Shaping a nanobody against a ChrR-like cupin domain

The starting design was a 117-residue nanobody set against a ChrR-like cupin domain-containing protein from Agaricomycotina, with all three CDR loops in contact. Structures and binding effects alike were computed here, and none was measured. Numbering runs sequentially along each chain rather than by an antibody scheme.

Target sequence: MPKPQTEFQDSAAIPAAYITPADPASTGHTTIRVLSRDPETGDQTAILHHPPGAEWGEAGGVTHVYYEECVILKGRIYDKSLGKWFGPGNFCCRNPGMVHGPYMSDEKEGCEEIAYIRYPPKA

Starting nanobody: QVQLQESGGGLVQAGGSLRLSCKASGIIFSSAEMTWYRQAPGKERELVALITKLGLPYTVDSVKGRFTISRDNVQNTVYLEMNNLKPEDTAVYYCNAQLGLGFLQYWGQGTQVTVSS

Folding the sequences together gives this model.
């Protein structure tokens, strides 16, 4: 089943939720707004918001079980393994299992990114 | 306290089979994305297989057709069936549980798989 069709709407109207609701502090209170989602696969497009000074991925970096493409929309993110800040317009493309980060968001602006998440096809 | 306990590793001759298990406690298992990784001596840890919380399995190309991942949400256990084992499959195999799209992760201590020629 593909993602449900939608017309233009303001992404700011989509409710944000903590990405780790049982322990929001574990990700520096990062939130997610899911713009579209395929309920059968879990494929989704989402906006992630990292509050000012958030840090995540400390214990060995971040890995995902999905393909991830992302673009930074606001603020900036520091990649501790690359030793660089990345601001709006920077993008990445990651395969499942790639280790990346750890990260820190800007101390004043935080960071907002749009992520396209696609799960591998059934084996 | 979250715990992931791997079992089922051991020594096997090439062409043999093993079944790894990973029992989870301290998490809502049905909400977790479960993954097997492996690490051979002197190499980086690499993805082997994953199964989403929706039960959708994936294996990497190097083990496709030989390894099968499955999960049992009643027993809070993920399995890796490994068939037609080769010496290059020798590694410590790690179970990984991910919540919140991978922003929260837990690792097991690993189980050794050794495939002799």
């Amino acid at each position: 089943m593909p993602k449900p069709q939608t017309e233009f709407q303001d992404s700011a109207a989509i409710p944000a939720a903590y990405i780790t609701p049982a322990d929001p502090a574990s990700t520096g209170h990062t939130t997610i707004r899911v713009l579209s989602r395929d309920p059968e696969t879990g494929d989704q497009t989402a906006i992630l918001h990292h509050p000012p000074g958030a840090e995540w991925g400390e214990a060995g970096g971040v890995t995902h079980v999905y393909y991830e493409e992302c673009v930074i929309l606001k603020g900036r993110i520091y990649d501790k393994s690359l030793g660089k800040w990345f601001g709006p317009g920077n993008f990445c493309c990651r395969n499942p299992g790639m280790v990346h980060g750890p990260y820190m968001s800007d101390e004043k602006e935080g960071c907002e990114e749009i992520a396209y998440i696609r799960y591998p096809p059934k084996a | 306290q979250v715990q992931l306990q791997e079992s089922g590793g051991g020594l096997v001759q090439a062409g043999g089979s093993l079944r790894l298990s990973c029992k989870a406690s301290g998490i809502i298992f049905s909400s977790a994305e479960m993954t097997w990784y492996r690490q051979a001596p002197g190499k980086e840890r690499e993805l082997v297989a994953l199964i989403t919380k929706l039960g959708l399995p994936y294996t990497v190309d190097s083990v496709k057709g030989r390894f099968t991942i499955s999960r049992d949400n009643v027993q809070n256990t993920v399995y890796l069936e490994m068939n037609n084992l080769k010496p290059e499959d020798t590694a410590v195999y790690y179970c990984n549980a991910q919540l919140g799209l991978g922003f929260l992760q837990y690792w097991g201590q690993g189980t050794q798989v050794t495939v002799s020629s």

In CDR3, L101 lay against target I19 and Y66, and its backbone hydrogen-bonded to target H64 and Y66. Nearby, the binder's F103 sat among target I19, T27, L48, H50, W56 and H64. E33 in CDR1 met target V65 and Y119, while CDR2 reached target E40, T41 and the tail from Y119 to A123. Each new design was built on, and compared with, the best so far, called the working design.

When E33D+Y58H was put into the binder, predicted affinity rose. The shorter D33 kept target V65 but lost the contact and hydrogen bond with target Y119. In CDR2, H58 rested on target P120 as the tyrosine had, and added a hydrogen bond to the backbone of target P121. That bond may have helped, though the substitutions were not tested separately. Both were carried forward.

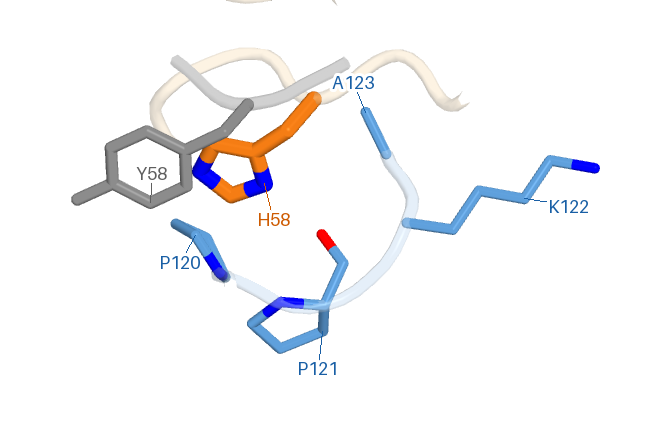
Y58H beside target P120, P121, K122 and A123, with the old side chain gray, the new one orange and target residues blue. Throughout, dashed lines are the polar contacts of just the one model drawn; the description keeps to bonds found in a majority of the models.

Taken on its own, T52S was predicted to favor binding. This CDR2 position touched target Y119 both before and after, so the contacts did not explain the gain. Serine, which keeps the hydroxyl but lacks the methyl, may have fitted more easily beside the ring. It joined the working design.

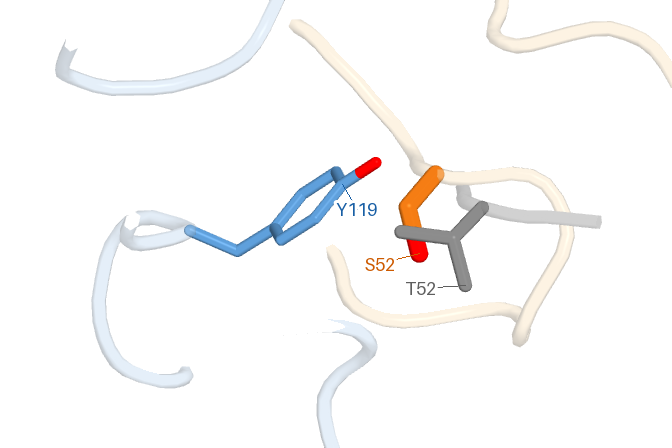
T52S beside target Y119.

Following Q98V, computed affinity decreased. The CDR3 glutamine had lain against target T63 and H64 and hydrogen-bonded to the backbone of target V65. Valine only grazed the first two, and the binder's L101 and F103 also lost contacts with target H64. A short nonpolar side chain probably could not replace glutamine's reach and amide group.

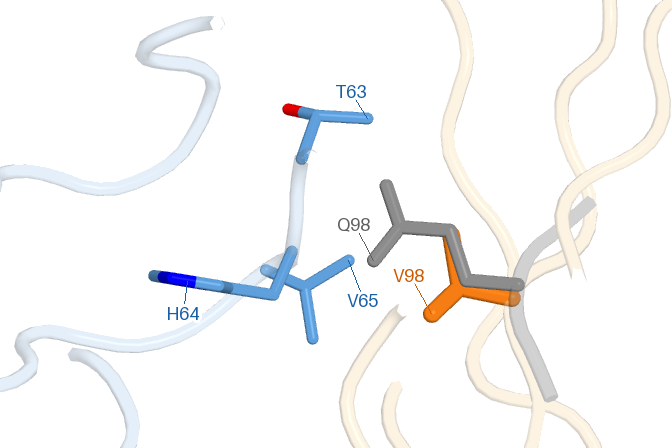
Q98V near target T63, H64 and V65.

The L101F variant was predicted to bind more weakly than the working design. The ring kept leucine's contacts and backbone hydrogen bonds and also reached target I32 and Q44. Nothing in those contacts accounted for the decline: touching more of the target did not guarantee a better design.

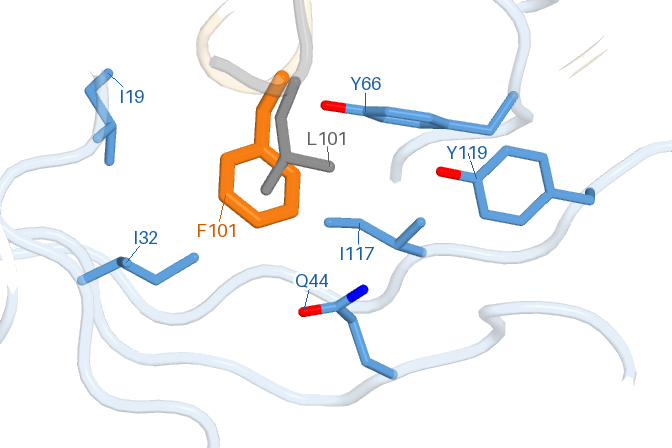
L101F among target I19, I32, Q44, Y66, I117 and Y119.

With D33Q+L104W, modelled binding was far worse, and no reliable placement emerged. D33 had touched target V65, and L104 in CDR3 had touched target T20 and S26. Both replacements were larger, so crowding was possible, but neither could be singled out.

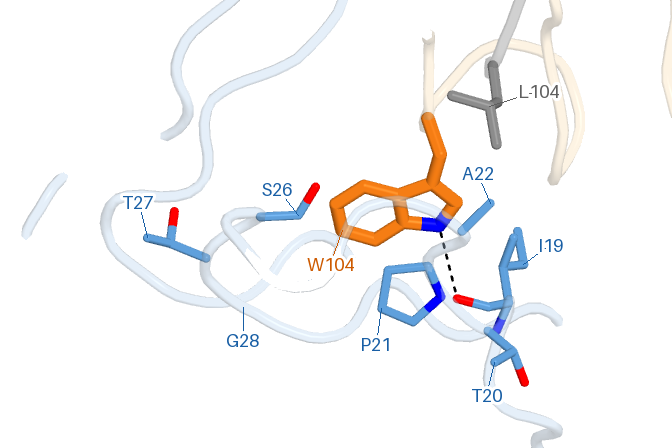
L104W near target I19, T20, P21, A22 and S26.

When G100F+L101F was introduced, predicted affinity fell. F100 covered target I19, T20 and P21, where glycine had made little contact, and F101 extended to target I32, Q44 and I117. However, the backbone bond from binder position 101 to target Y66 disappeared, as did F103's contact with target H64. The extra bulk may have disturbed the loop's seating.

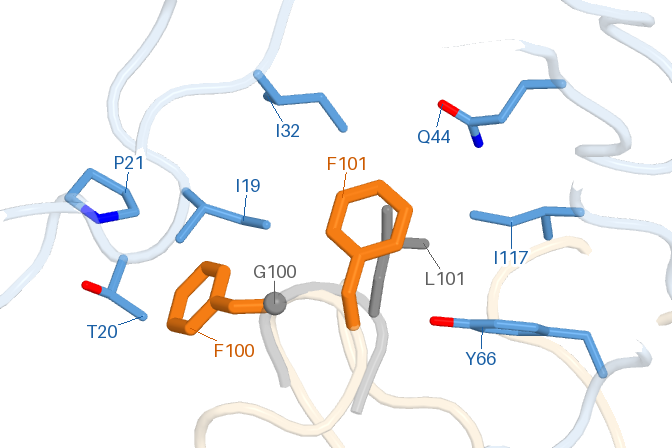
G100F+L101F near target I19, T20, P21, I32, Q44, Y66 and I117.

By itself, L99F appeared to disfavor binding in the prediction. Neither side chain at this CDR3 position touched the target consistently, suggesting an indirect effect. Elsewhere some contacts formed, but the binder's F103 left target H64 and framework Y37 lost its bond to the backbone of target G97.

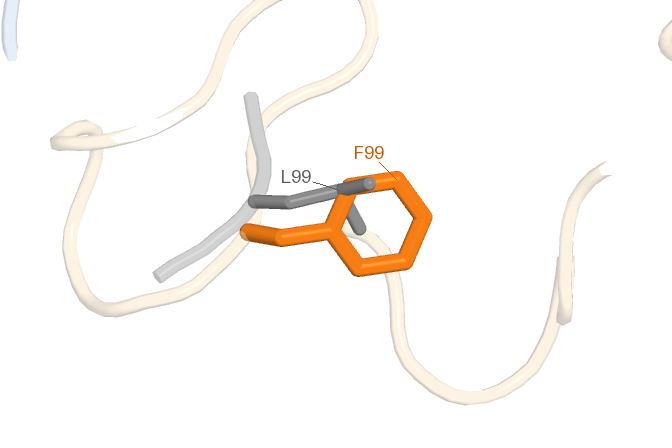
L99F, with no target residue close enough to draw.

Computed affinity following L54Y+L104M decreased. In CDR2, tyrosine spread from leucine's partner, target T41, onto E40 and G42. M104 kept target T20 but lost S26, and framework L47 parted from target P96. The wider CDR2 contact evidently did not offset whatever the pair cost.

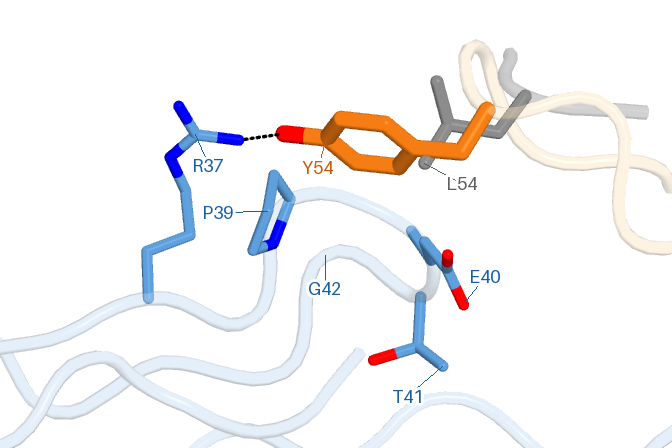
L54Y beside target R37, P39, E40, T41 and G42.

The D33M+T59I+F103N variant was predicted to bind far more weakly, and could not be positioned with confidence. D33 had met target V65, and T59 in CDR2 had only brushed target A123. F103 had occupied a largely hydrophobic site including target I19, L48 and W56. Small, polar asparagine seemed a poor match there, although the other substitutions may have contributed.

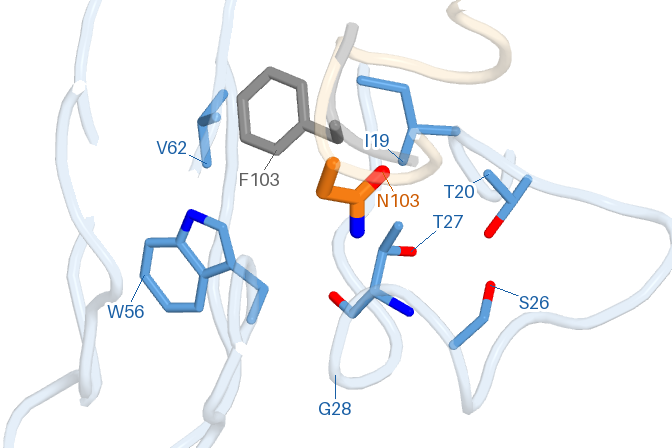
F103N, with the variant laid onto the earlier design's pose, near target I19, T20, S26, T27, W56 and V62.

With L54K+N96W+L101Y, modelled binding was far worse, again without a dependable pose. The design put a charge where L54 had met target T41, a large ring where N96 had grazed target T63, and a hydroxyl-bearing ring where L101 had met target I19 and Y66. Any of these could have been responsible.

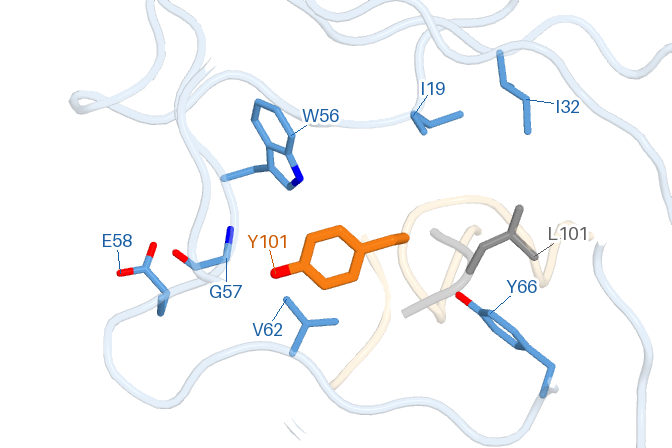
L101Y near target I19, I32, W56, V62 and Y66.

When L99F+L101F+F103I was put into the binder, predicted affinity rose sharply, and the pose shifted. F101 gave up target I19 and its backbone hydrogen bonds to settle among target I32, Q44, Y66, I117 and Y119. I103 lay against target I19, T30, H50 and W56, leaving T27, L48 and H64, while F99 merely brushed I19. In CDR1, D33 traded target V65 for a hydrogen bond to Y66, and I28 reached target P21.

L99F and L101F had each been unfavorable alone, so their value depended on context. Perhaps the smaller residue at 103 let the loop reseat around the ring at 101, but F103I was never tested alone. All three substitutions entered the working design.

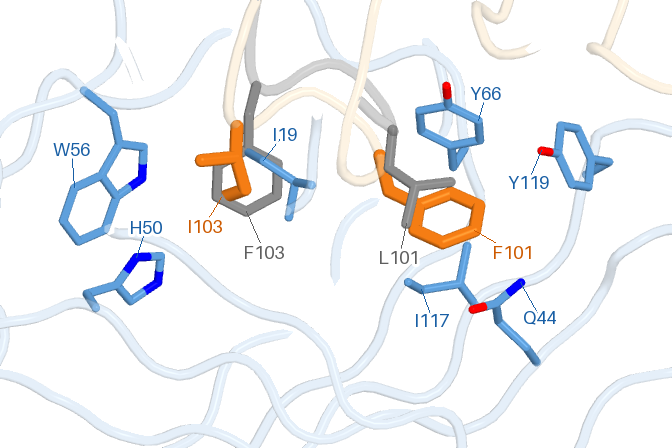
L101F+F103I among target I19, Q44, H50, W56, Y66, I117 and Y119.

Taken alone, F101D was predicted to disfavor binding strongly. Aspartate hydrogen-bonded to target H64 and Y66 and touched L48, but abandoned the ring's contacts with target I32, Q44, I117 and Y119. It also came close to the negatively charged target E68. Lost hydrophobic contact and charge repulsion probably outweighed the new bonds.

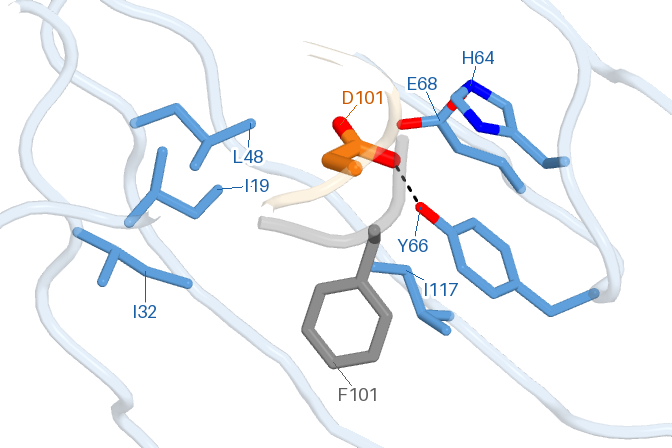
F101D near target I19, I32, L48, H64, Y66, E68 and I117.

After F99P, computed affinity dropped steeply. Only a faint contact with target I19 was lost at that position, but the binder's D33 also left target Y66 and returned to V65. Proline restricts the backbone and lacks an amide hydrogen, so it may have reshaped CDR3.

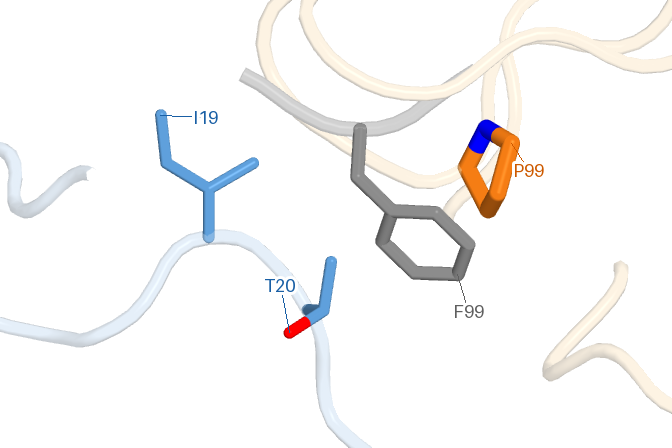
F99P near target I19 and T20.

The L54V+F101L+I103F variant was predicted to bind much more weakly, in a shifted pose. V54 still touched target T41. L101 regained its old backbone bonds but lost target I32, Q44 and Y119, while F103 added target T27. The CDR1 contacts with target P21 and Y66 vanished. This supported the idea that F101 and I103 worked together, though L54V clouded the comparison.

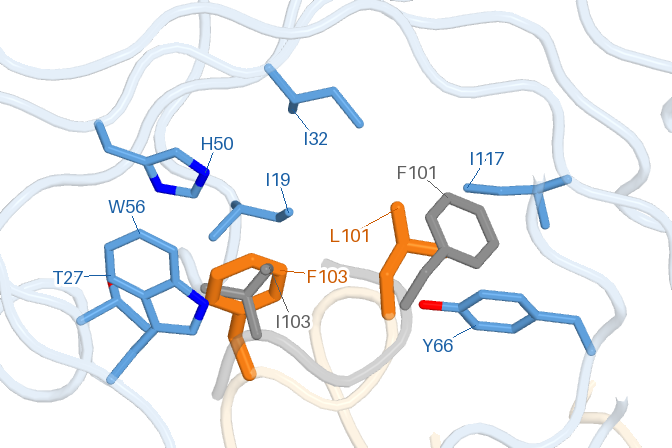
F101L+I103F among target I19, T27, I32, H50, W56, Y66 and I117.

With I27F+S52F+P57V, modelled binding was far worse. In CDR1, F27 met target P21 instead of A22, and I28 lost P21. F52 spread over target Y66, Y119 and P120, while the binder's D33 lost its bond to Y119. V57 lacked proline's backbone hydrogen bond with target A123. The new rings may have displaced useful neighbors, but the causes could not be separated.

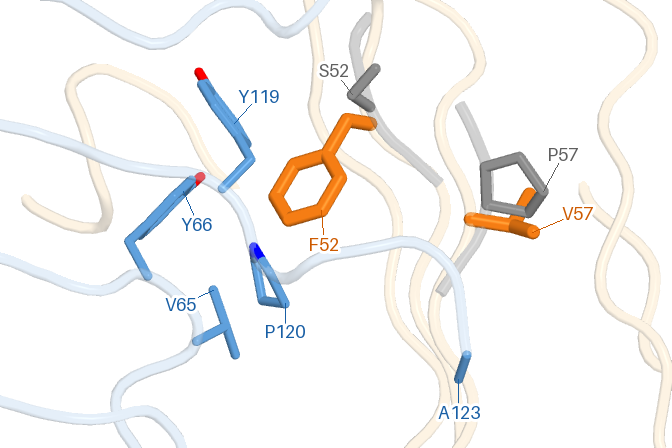
S52F+P57V near target V65, Y66, Y119, P120 and A123.

When L56N+Q105G was introduced, predicted affinity fell sharply and the pose moved. N56 in CDR2 kept target K122 but lost T41, and glycine gave up Q105's contact with target V62. The CDR1 contacts with target P21 and Y66 went too. These peripheral side chains may have helped hold the binder's orientation.

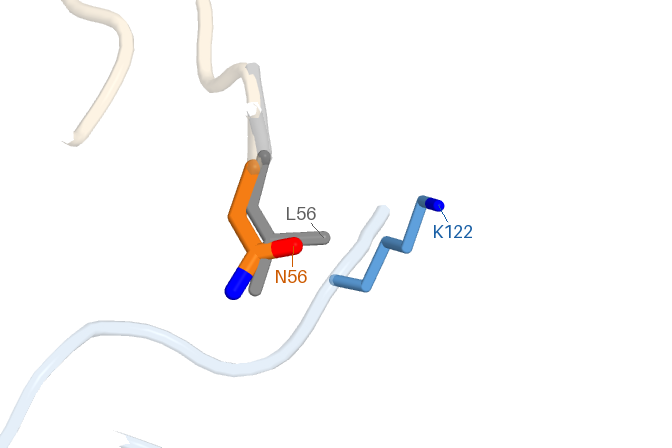
L56N beside target K122, with the old binder laid onto the new pose.

Taken together, G102S+I103M was predicted to disfavor binding heavily, and left the placement uncertain. G102 had made only glancing contact with target Y66, but may have allowed a turn that serine resisted. Alternatively, long, flexible methionine may have fitted less well than isoleucine against target I19, T30, H50 and W56.

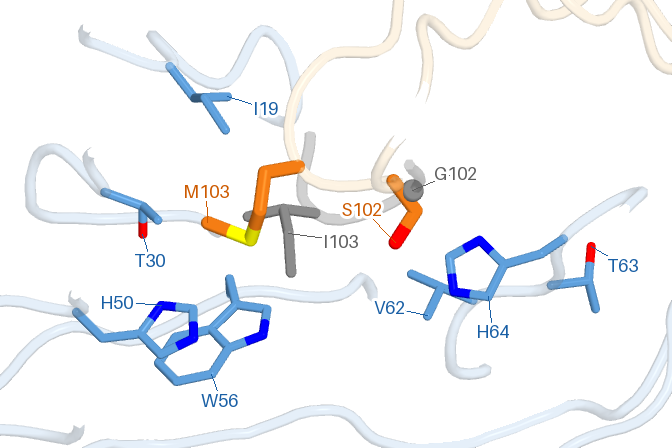
G102S+I103M near target I19, T30, H50, W56 and H64.

Computed affinity following G26E+L50M+L104N decreased greatly. E26 lost glycine's faint contact with target A22, while M50 kept leucine's partners, target V65 and P120. Polar N104 left target T20 and only skimmed I19 and P21. CDR1 again lost target P21 and Y66. The change at 104 was a plausible cause, though it was not isolated.

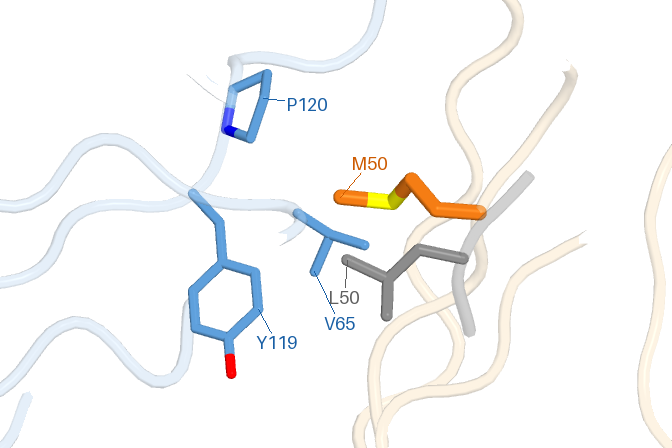
L50M beside target V65, Y119 and P120.

The best design overall carried E33D+T52S+Y58H+L99F+L101F+F103I. It was predicted to bind far better than the start, with a confidently modelled interface.

Final nanobody: QVQLQESGGGLVQAGGSLRLSCKASGIIFSSADMTWYRQAPGKERELVALISKLGLPHTVDSVKGRFTISRDNVQNTVYLEMNNLKPEDTAVYYCNAQFGFGILQYWGQGTQVTVSS

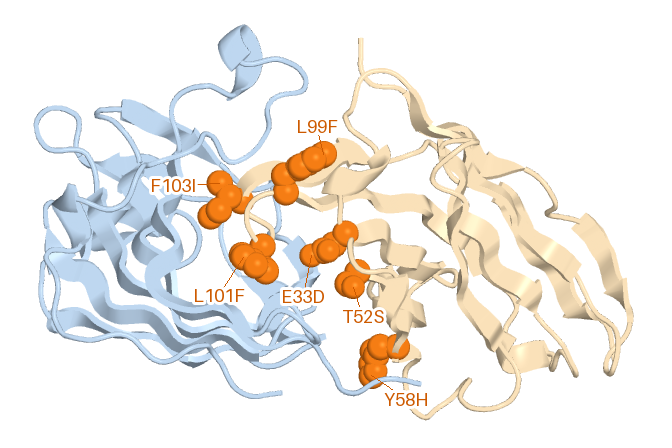
The whole final complex, with the target pale blue, the binder pale orange and side chains that differ from the start as orange spheres.

For this target, the predictions favored a hydrophobic CDR3 chosen as a unit: phenylalanine at 101 against target I32, Y66, I117 and Y119, compact isoleucine at 103 against target I19, H50 and W56, and phenylalanine at 99 in a probably indirect role. Around it they favored a short acid at binder position 33, hydrogen-bonding to target Y66 and Y119, and a small serine at 52. The binder's P57 and H58 supplied hydrogen bonds to the backbone of the target's tail. Glutamine was preferred to valine at 98, and the best design retained the binder's L56, G102, L104 and Q105, although changes to those four were tried only in combinations.

The predictions argued against a negative charge at binder position 101 near target E68, proline at 99, and combinations that made 103 or 104 polar. They also discouraged adding large rings merely to touch more surface, since that bulk was favored only when a neighboring residue became smaller at the same time.